Engineer: The target is a bacterial DUF968 domain-containing protein: MRKADKSHMNRIAEIGCILCDHLGYGRTPAHLHHIREGQGMSQRASNFLVVPLCPEHHQGNSGVHGLGEKGFYTRYKLSELDLLAMTIEKLYDNIR

The starting minibinder is: EEESEEELGARLLELLLRAVSRFQEDGDYSREDAAREFAERFDPAMARLGLKIFERIVRRLRR

Where do they meet?

Analyst: All structures and binding effects here are predictions, not measurements. The binder's first and third helices cover a hydrophobic patch including target Phe48, Leu49, Leu81, Leu84, Ile88 and Tyr92. Around it, binder Asp43, Arg56 and Arg60 form salt bridges with target Arg44, Asp82 and Glu89, respectively.

Engineer: Evaluate Ala10Lys + Leu13Asp against the start. In the first helix, Ala10 touches target Phe48, and Leu13 touches target His8, Phe48 and Ile88.

Analyst: It probably underperforms by a wide margin. No reliable binding arrangement emerges. Burying aspartate in a greasy patch is a likely cost, though the lysine may contribute.

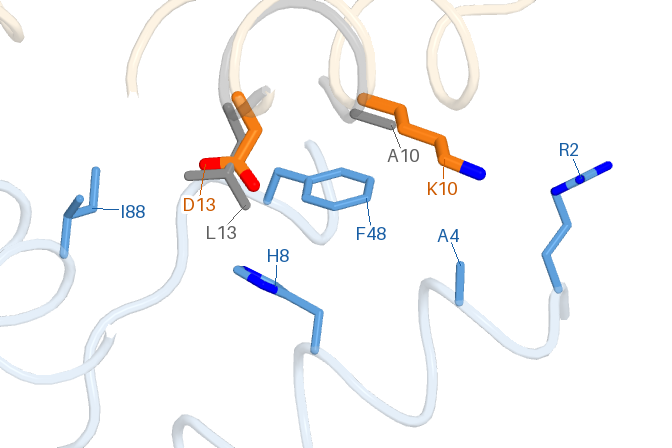
Leu13Asp and Ala10Lys near target His8, Phe48 and Ile88, with old side chains gray, new ones orange and target residues blue. Here and below, any dashes link polar atoms that lie close in one sampled model; some don't hold up in repeat predictions, and the text doesn't count them.

Engineer: What is expected of Leu16Val + Asp43Tyr + Leu49Glu? Leu16 touches target Ile88, loop residue Asp43 pairs with target Arg44, and the binder's third-helix Leu49 grazes target Leu49 and Leu81.

Analyst: Predicted binding is greatly diminished, and the binder's placement becomes uncertain. Shorter packing, a lost salt bridge and a charge beside leucines could each hurt.

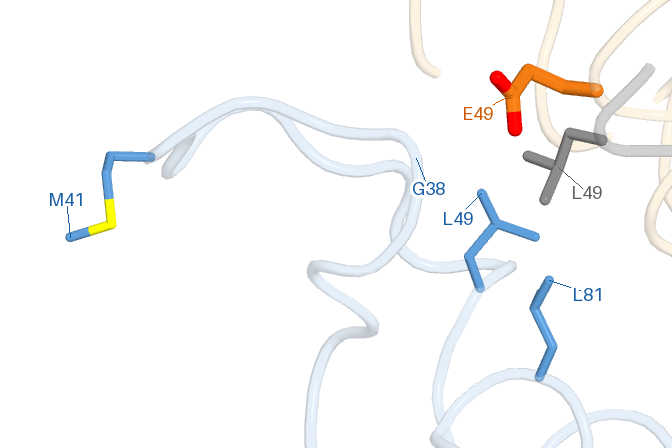
Binder Leu49Glu near target Leu49 and Leu81.

Engineer: True or false: Glu6Phe + Lys52Tyr weakens binding. First-helix Glu6 lies against the like-charged target Asp5, and third-helix Lys52 against target Leu81.

Analyst: True, it is predicted to be much weaker, with no convincing docked position. The aromatic rings may be too bulky here, but there are no dependable contacts to show it.

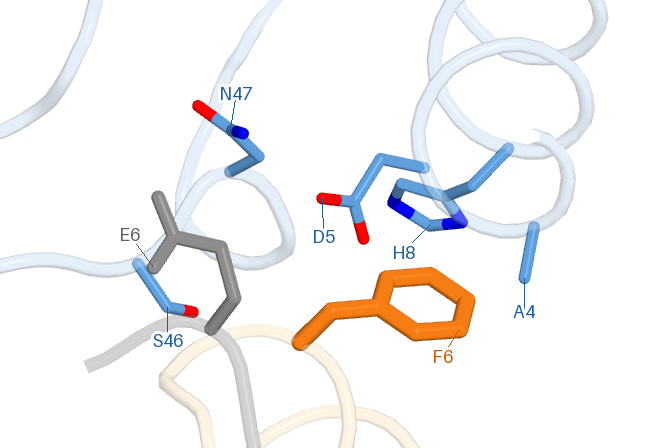
Glu6Phe near target Asp5, His8 and Asn47.

Engineer: Should I prioritize Ala10Glu + Val20Ile? Ala10 rests on target Phe48, and Val20, farther along that helix, on target Tyr92.

Analyst: Yes, predicted binding rises sharply, making this the running best. Glu10 keeps the Phe48 contact and adds a salt bridge to target Arg2, while Ile20 stays on Tyr92. The charge pair is the likeliest reason, although the larger isoleucine may help too.

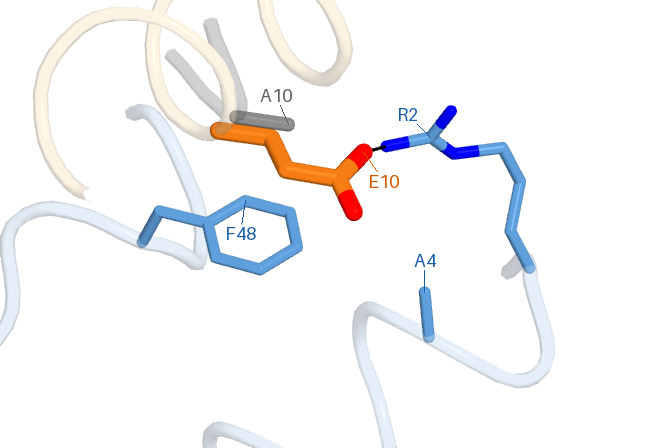
Ala10Glu near target Arg2 and Phe48.

Engineer: Evaluate Glu10Ala + Gln24Met + Ile53Val against that. Glu10 holds the new bridge, first-helix Gln24 brushes target Tyr92 and Arg96, and third-helix Ile53 touches target Leu84 and Ala85.

Analyst: It probably underperforms. Val53 keeps both partners and Met24 skims target Tyr92. Ala10 still touches target Phe48 but cannot pair with Arg2, which plausibly explains the decline.

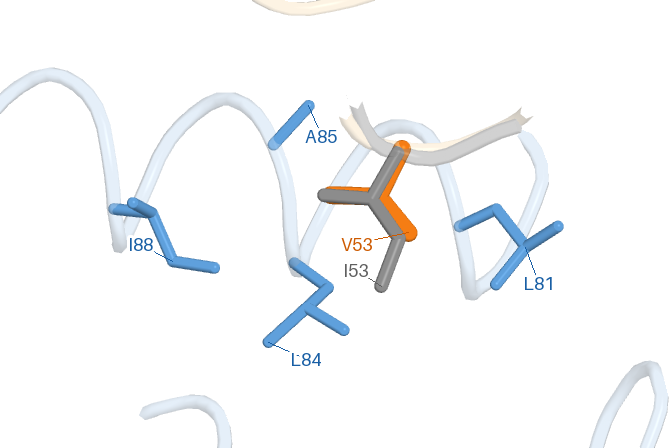
Ile53Val near target Leu84 and Ala85.

Engineer: What is expected of Glu10Val + Leu49Phe? Glu10 contacts target Arg2 and Phe48, and binder Leu49 sits against target Leu81.

Analyst: A large drop in predicted binding. Phe49 spreads across target Leu49, Leu81 and Leu84, but Val10 has no lasting partner. Either the extra packing fails to repay the lost bridge, or the ring is itself a poor fit.

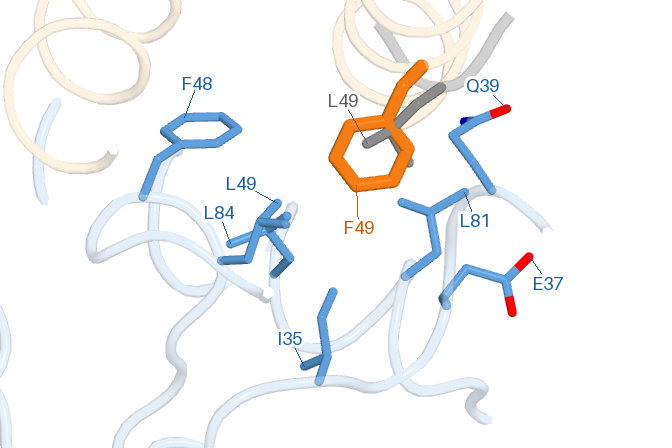
Binder Leu49Phe near target Leu49, Leu81 and Leu84.

Engineer: True or false: Glu2Pro + Ala45Arg weakens binding. Neither Glu2, in the opening loop, nor Ala45, in the third helix, consistently touches the target.

Analyst: False, it is predicted to bind more strongly and becomes the running best. Arg45 lies against target Gly38 and hydrogen-bonds to its backbone. A long hydrogen-bond donor seems suited to reaching this loop, though Pro2, still without a partner, could act indirectly.

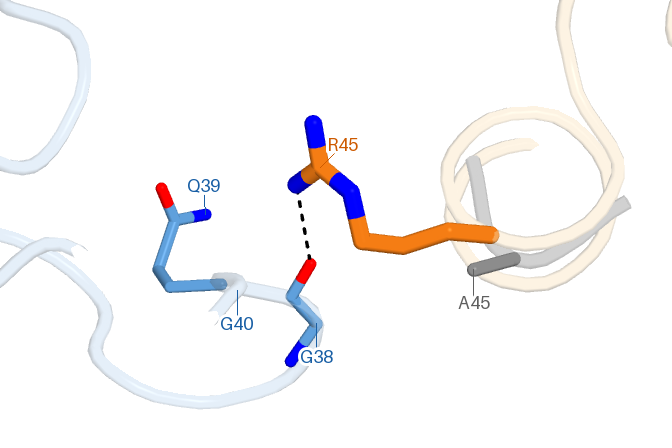
Ala45Arg near target Gly38, Gln39 and Gly40.

Engineer: Should I prioritize Glu10Ala + Gln24Met? Glu10 still bridges to target Arg2, and Gln24 now hydrogen-bonds to target Tyr92.

Analyst: No, predicted binding falls. Both polar links disappear, leaving Ala10 on target Phe48 and Met24 just reaching Tyr92. Either loss may matter, and this pair is unfavorable even without Ile53Val.

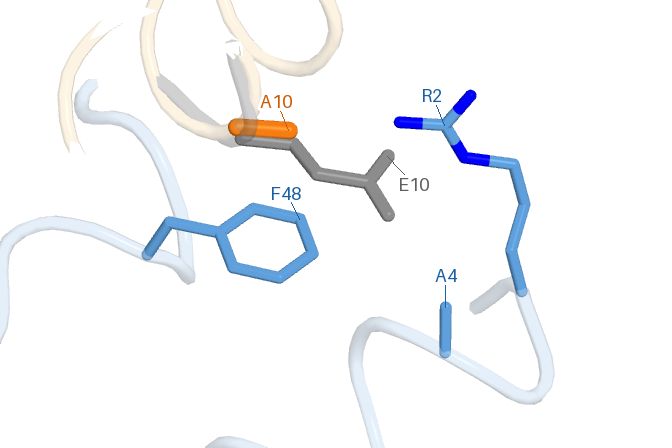
Glu10Ala near target Arg2 and Phe48.

Engineer: Evaluate Glu5Ser + Leu13Ile. In the first helix, Glu5's backbone hydrogen-bonds to target Ser46, and Leu13 now touches target Ile88 and Leu91.

Analyst: It probably matches the running best, which stays. Ser5 keeps the backbone bond, and Ile13 meets target His8, Phe48 and Ile88. One hydrophobic side chain apparently substitutes for another of equal size.

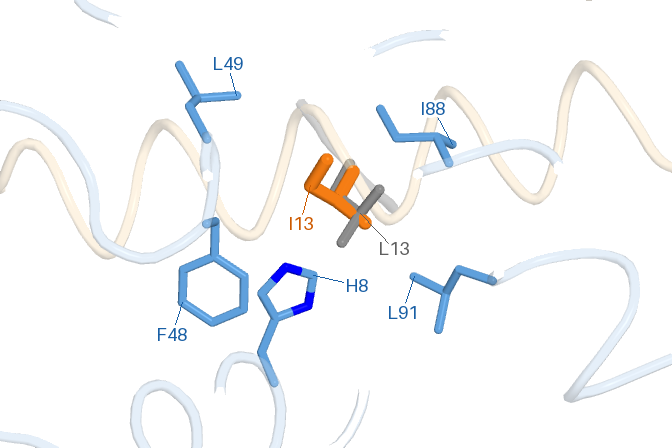
Leu13Ile near target His8, Phe48, Ile88 and Leu91.

Engineer: What is expected of Glu6Asn + Ser21Asp + Ile53Val? Glu6 pairs with target Arg44 but crowds target Asp5. First-helix Ser21 touches target Tyr92, and Ile53 touches target Leu84.

Analyst: Predicted binding improves, so this candidate is the new running best. Asn6 hydrogen-bonds to target Asp5 and the backbone of Asn47, Asp21 hydrogen-bonds to target Tyr92, and Val53 rests on target Ala85. Trading charge repulsion for hydrogen bonds plausibly outweighs the lost salt bridge, but no replacement can be credited alone.

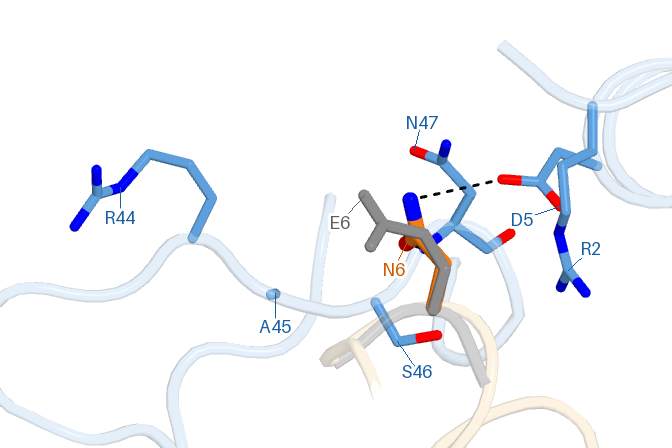
Glu6Asn near target Asp5, Arg44 and Asn47.

Engineer: True or false: Glu5Ala + Gln24Arg weakens binding. Glu5 touches target Gln43 and bonds to Ser46, while Gln24 only grazes target Tyr92 and Arg96.

Analyst: False, predicted binding barely shifts, and neither is kept. Arg24 leans on target Tyr92 without evident benefit. Ala5 retains the Ser46 bond, as expected for a bond made through the backbone.

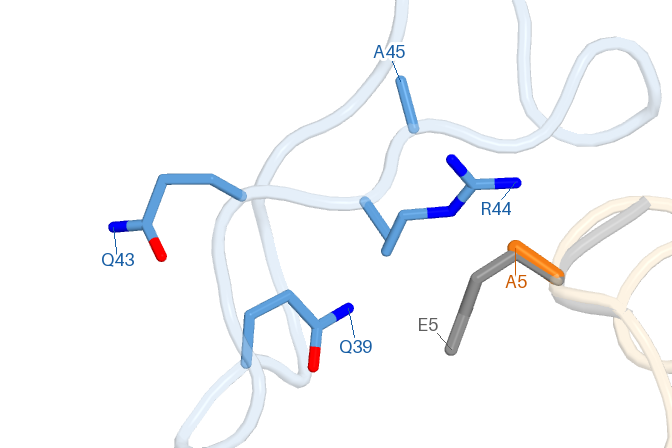
Glu5Ala near target Gln43 and Arg44.

Engineer: Should I prioritize Glu3Leu + Ala19Gly + Gln24Arg? Loop residue Glu3 and first-helix Ala19 lack stable target contacts, and Gln24 skims target Tyr92 and Arg96.

Analyst: There is no particular reason to, since predicted binding is about unchanged. Leu3 and Gly19 remain unengaged. Arg24 meets target Tyr92 but approaches the like-charged Arg96, so packing and repulsion may cancel.

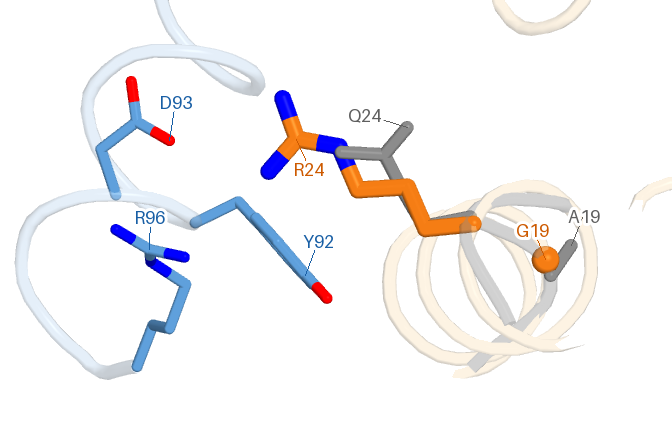
Gln24Arg and Ala19Gly, shown with target Tyr92 and Arg96.

Engineer: Evaluate Glu5Ala + Ala39Ser. Glu5 contacts target Gln43 and Ser46, while second-helix Ala39 has no regular target partner.

Analyst: It probably ties with the running best and is not carried forward. Ala5 keeps the backbone bond and touches target Arg44. Ser39 stays off the interface, which may explain why it is tolerated.

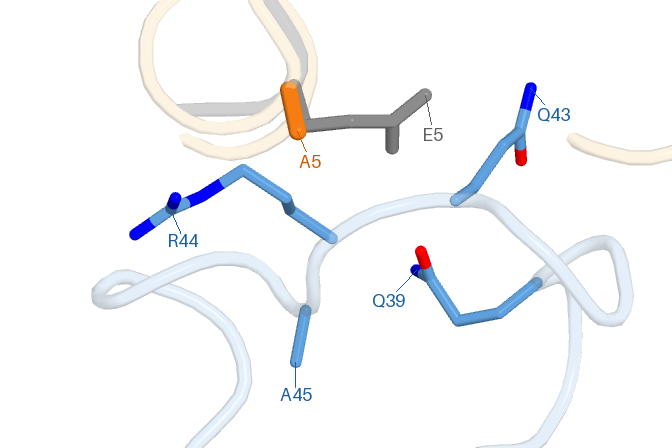
Glu5Ala with target Gln39, Gln43 and Arg44.

Engineer: What is expected of Glu10Ile + Leu61Asn? Glu10 engages target Arg2 and Phe48, and Leu61, late in the third helix, lies against target Glu89.

Analyst: Much weaker predicted binding. Asn61 hydrogen-bonds to Glu89, and Ile10 keeps only Phe48. The missing Arg2 bridge is again a suspect, though losing the leucine may add to the cost.

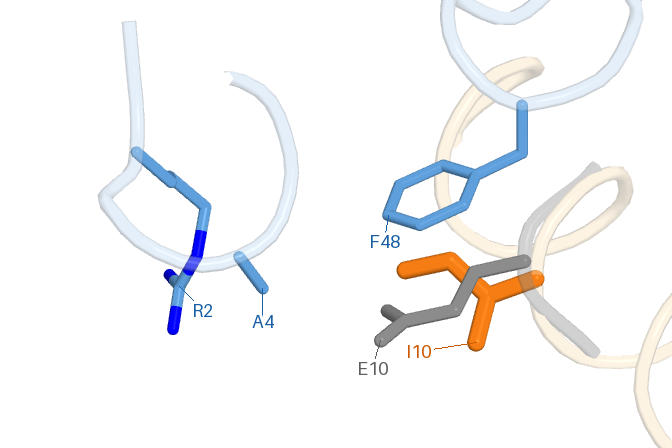
Glu10Ile near target Arg2 and Phe48.

Engineer: True or false: Glu5Ala + Arg41His weakens binding. Glu5 meets target Gln43 and Ser46, and second-helix Arg41 makes no persistent target contact.

Analyst: False, modelled binding hardly moves, and the running best stands. Ala5 touches target Arg44 and holds Ser46, while His41 finds no partner, so little seems to change at the interface.

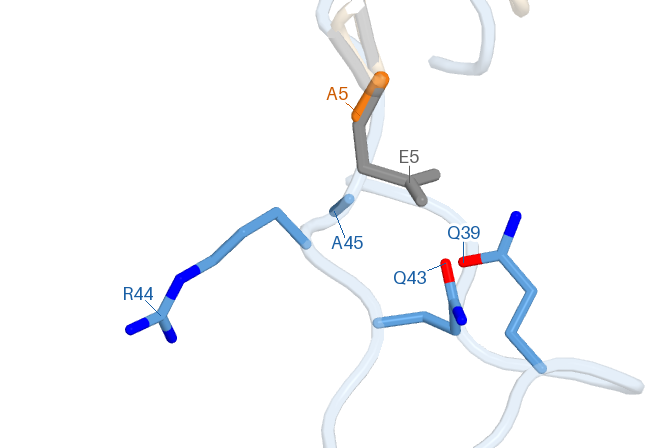
Glu5Ala beside target Gln43, Arg44 and Ala45.

Engineer: Should I prioritize Glu5Ala + Ala19Gly? Glu5 has those same contacts, and Ala19 has no steady ones.

Analyst: Not especially, as expected binding stays level. The backbone bond to target Ser46 survives and Gly19 remains out of contact, so apparently nothing important is gained or lost.

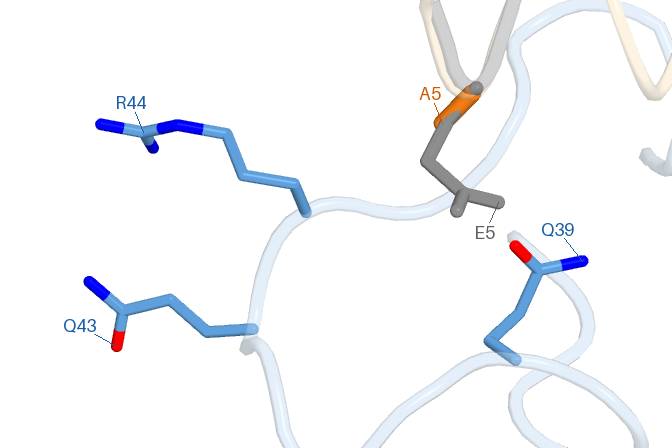
Glu5Ala near target Gln39, Gln43 and Arg44.

Engineer: Evaluate Glu5Ala + Leu8Gln + Glu55Ala. Glu5 contacts target Gln43 and Ser46, but neither first-helix Leu8 nor third-helix Glu55 reliably touches the target in the running best.

Analyst: It probably performs about the same and is not adopted. Ala5 preserves the backbone bond, and Gln8 and Ala55 gain no partners, suggesting these side chains contribute little.

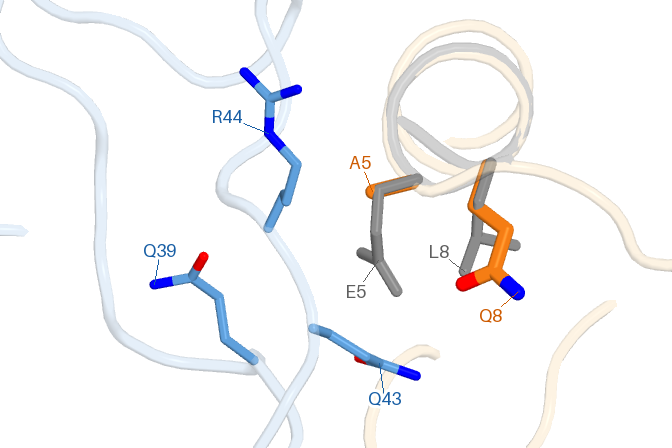
Glu5Ala and Leu8Gln, shown with target Gln39, Gln43 and Arg44.

Engineer: Which design is best overall?

Analyst: The one carrying Glu2Pro + Glu6Asn + Ala10Glu + Val20Ile + Ser21Asp + Ala45Arg + Ile53Val. It is predicted to bind far better than the start, with a confidently modelled interface: EPESENELGERLLELLLRAIDRFQEDGDYSREDAAREFAERFDPRMARLGLKVFERIVRRLRR

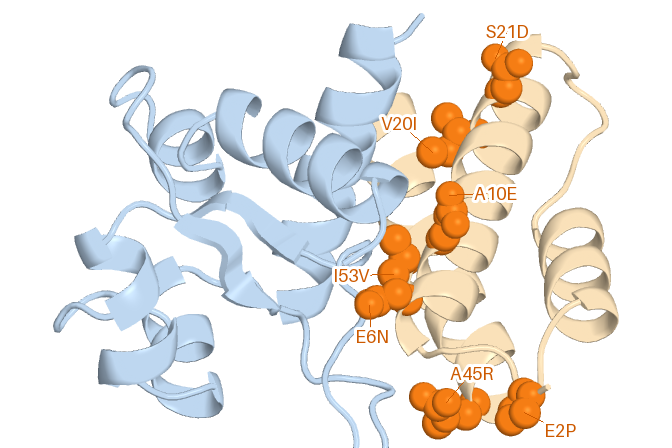
The final complex, with the target pale blue, the binder pale orange and side chains that differ from the start as orange spheres.

Engineer: What does this target want from a binder?

Analyst: The predictions favor a hydrophobic center: binder Leu12 on target Leu49, Leu13 or an isoleucine on target Ile88, and Leu17 and Ile20 on target Tyr92. From the third helix, binder Leu49, Val53 and Ile57 cover target Leu81, Ala85 and Ile88.

Around it, they favor matched polar groups. The best supported is binder Glu10 facing target Arg2, since every candidate that removes it fares worse, though always alongside other replacements. Also favored, as parts of combinations, are neutral Asn6 beside target Asp5, the acceptor Asp21 at target Tyr92, and the long donor Arg45 at target Gly38. Binder Lys52, Arg56 and Arg60 supply positive charges for target Glu37, Asp82 and Glu89.

Binder position 5 tolerates small side chains, and changes away from the interface seem to offer little. The predictions discourage combinations that put acids into the hydrophobic patch at binder positions 13 or 49, place aromatic rings at 6 and 52, or give up the acid at 10, even when packing grows elsewhere.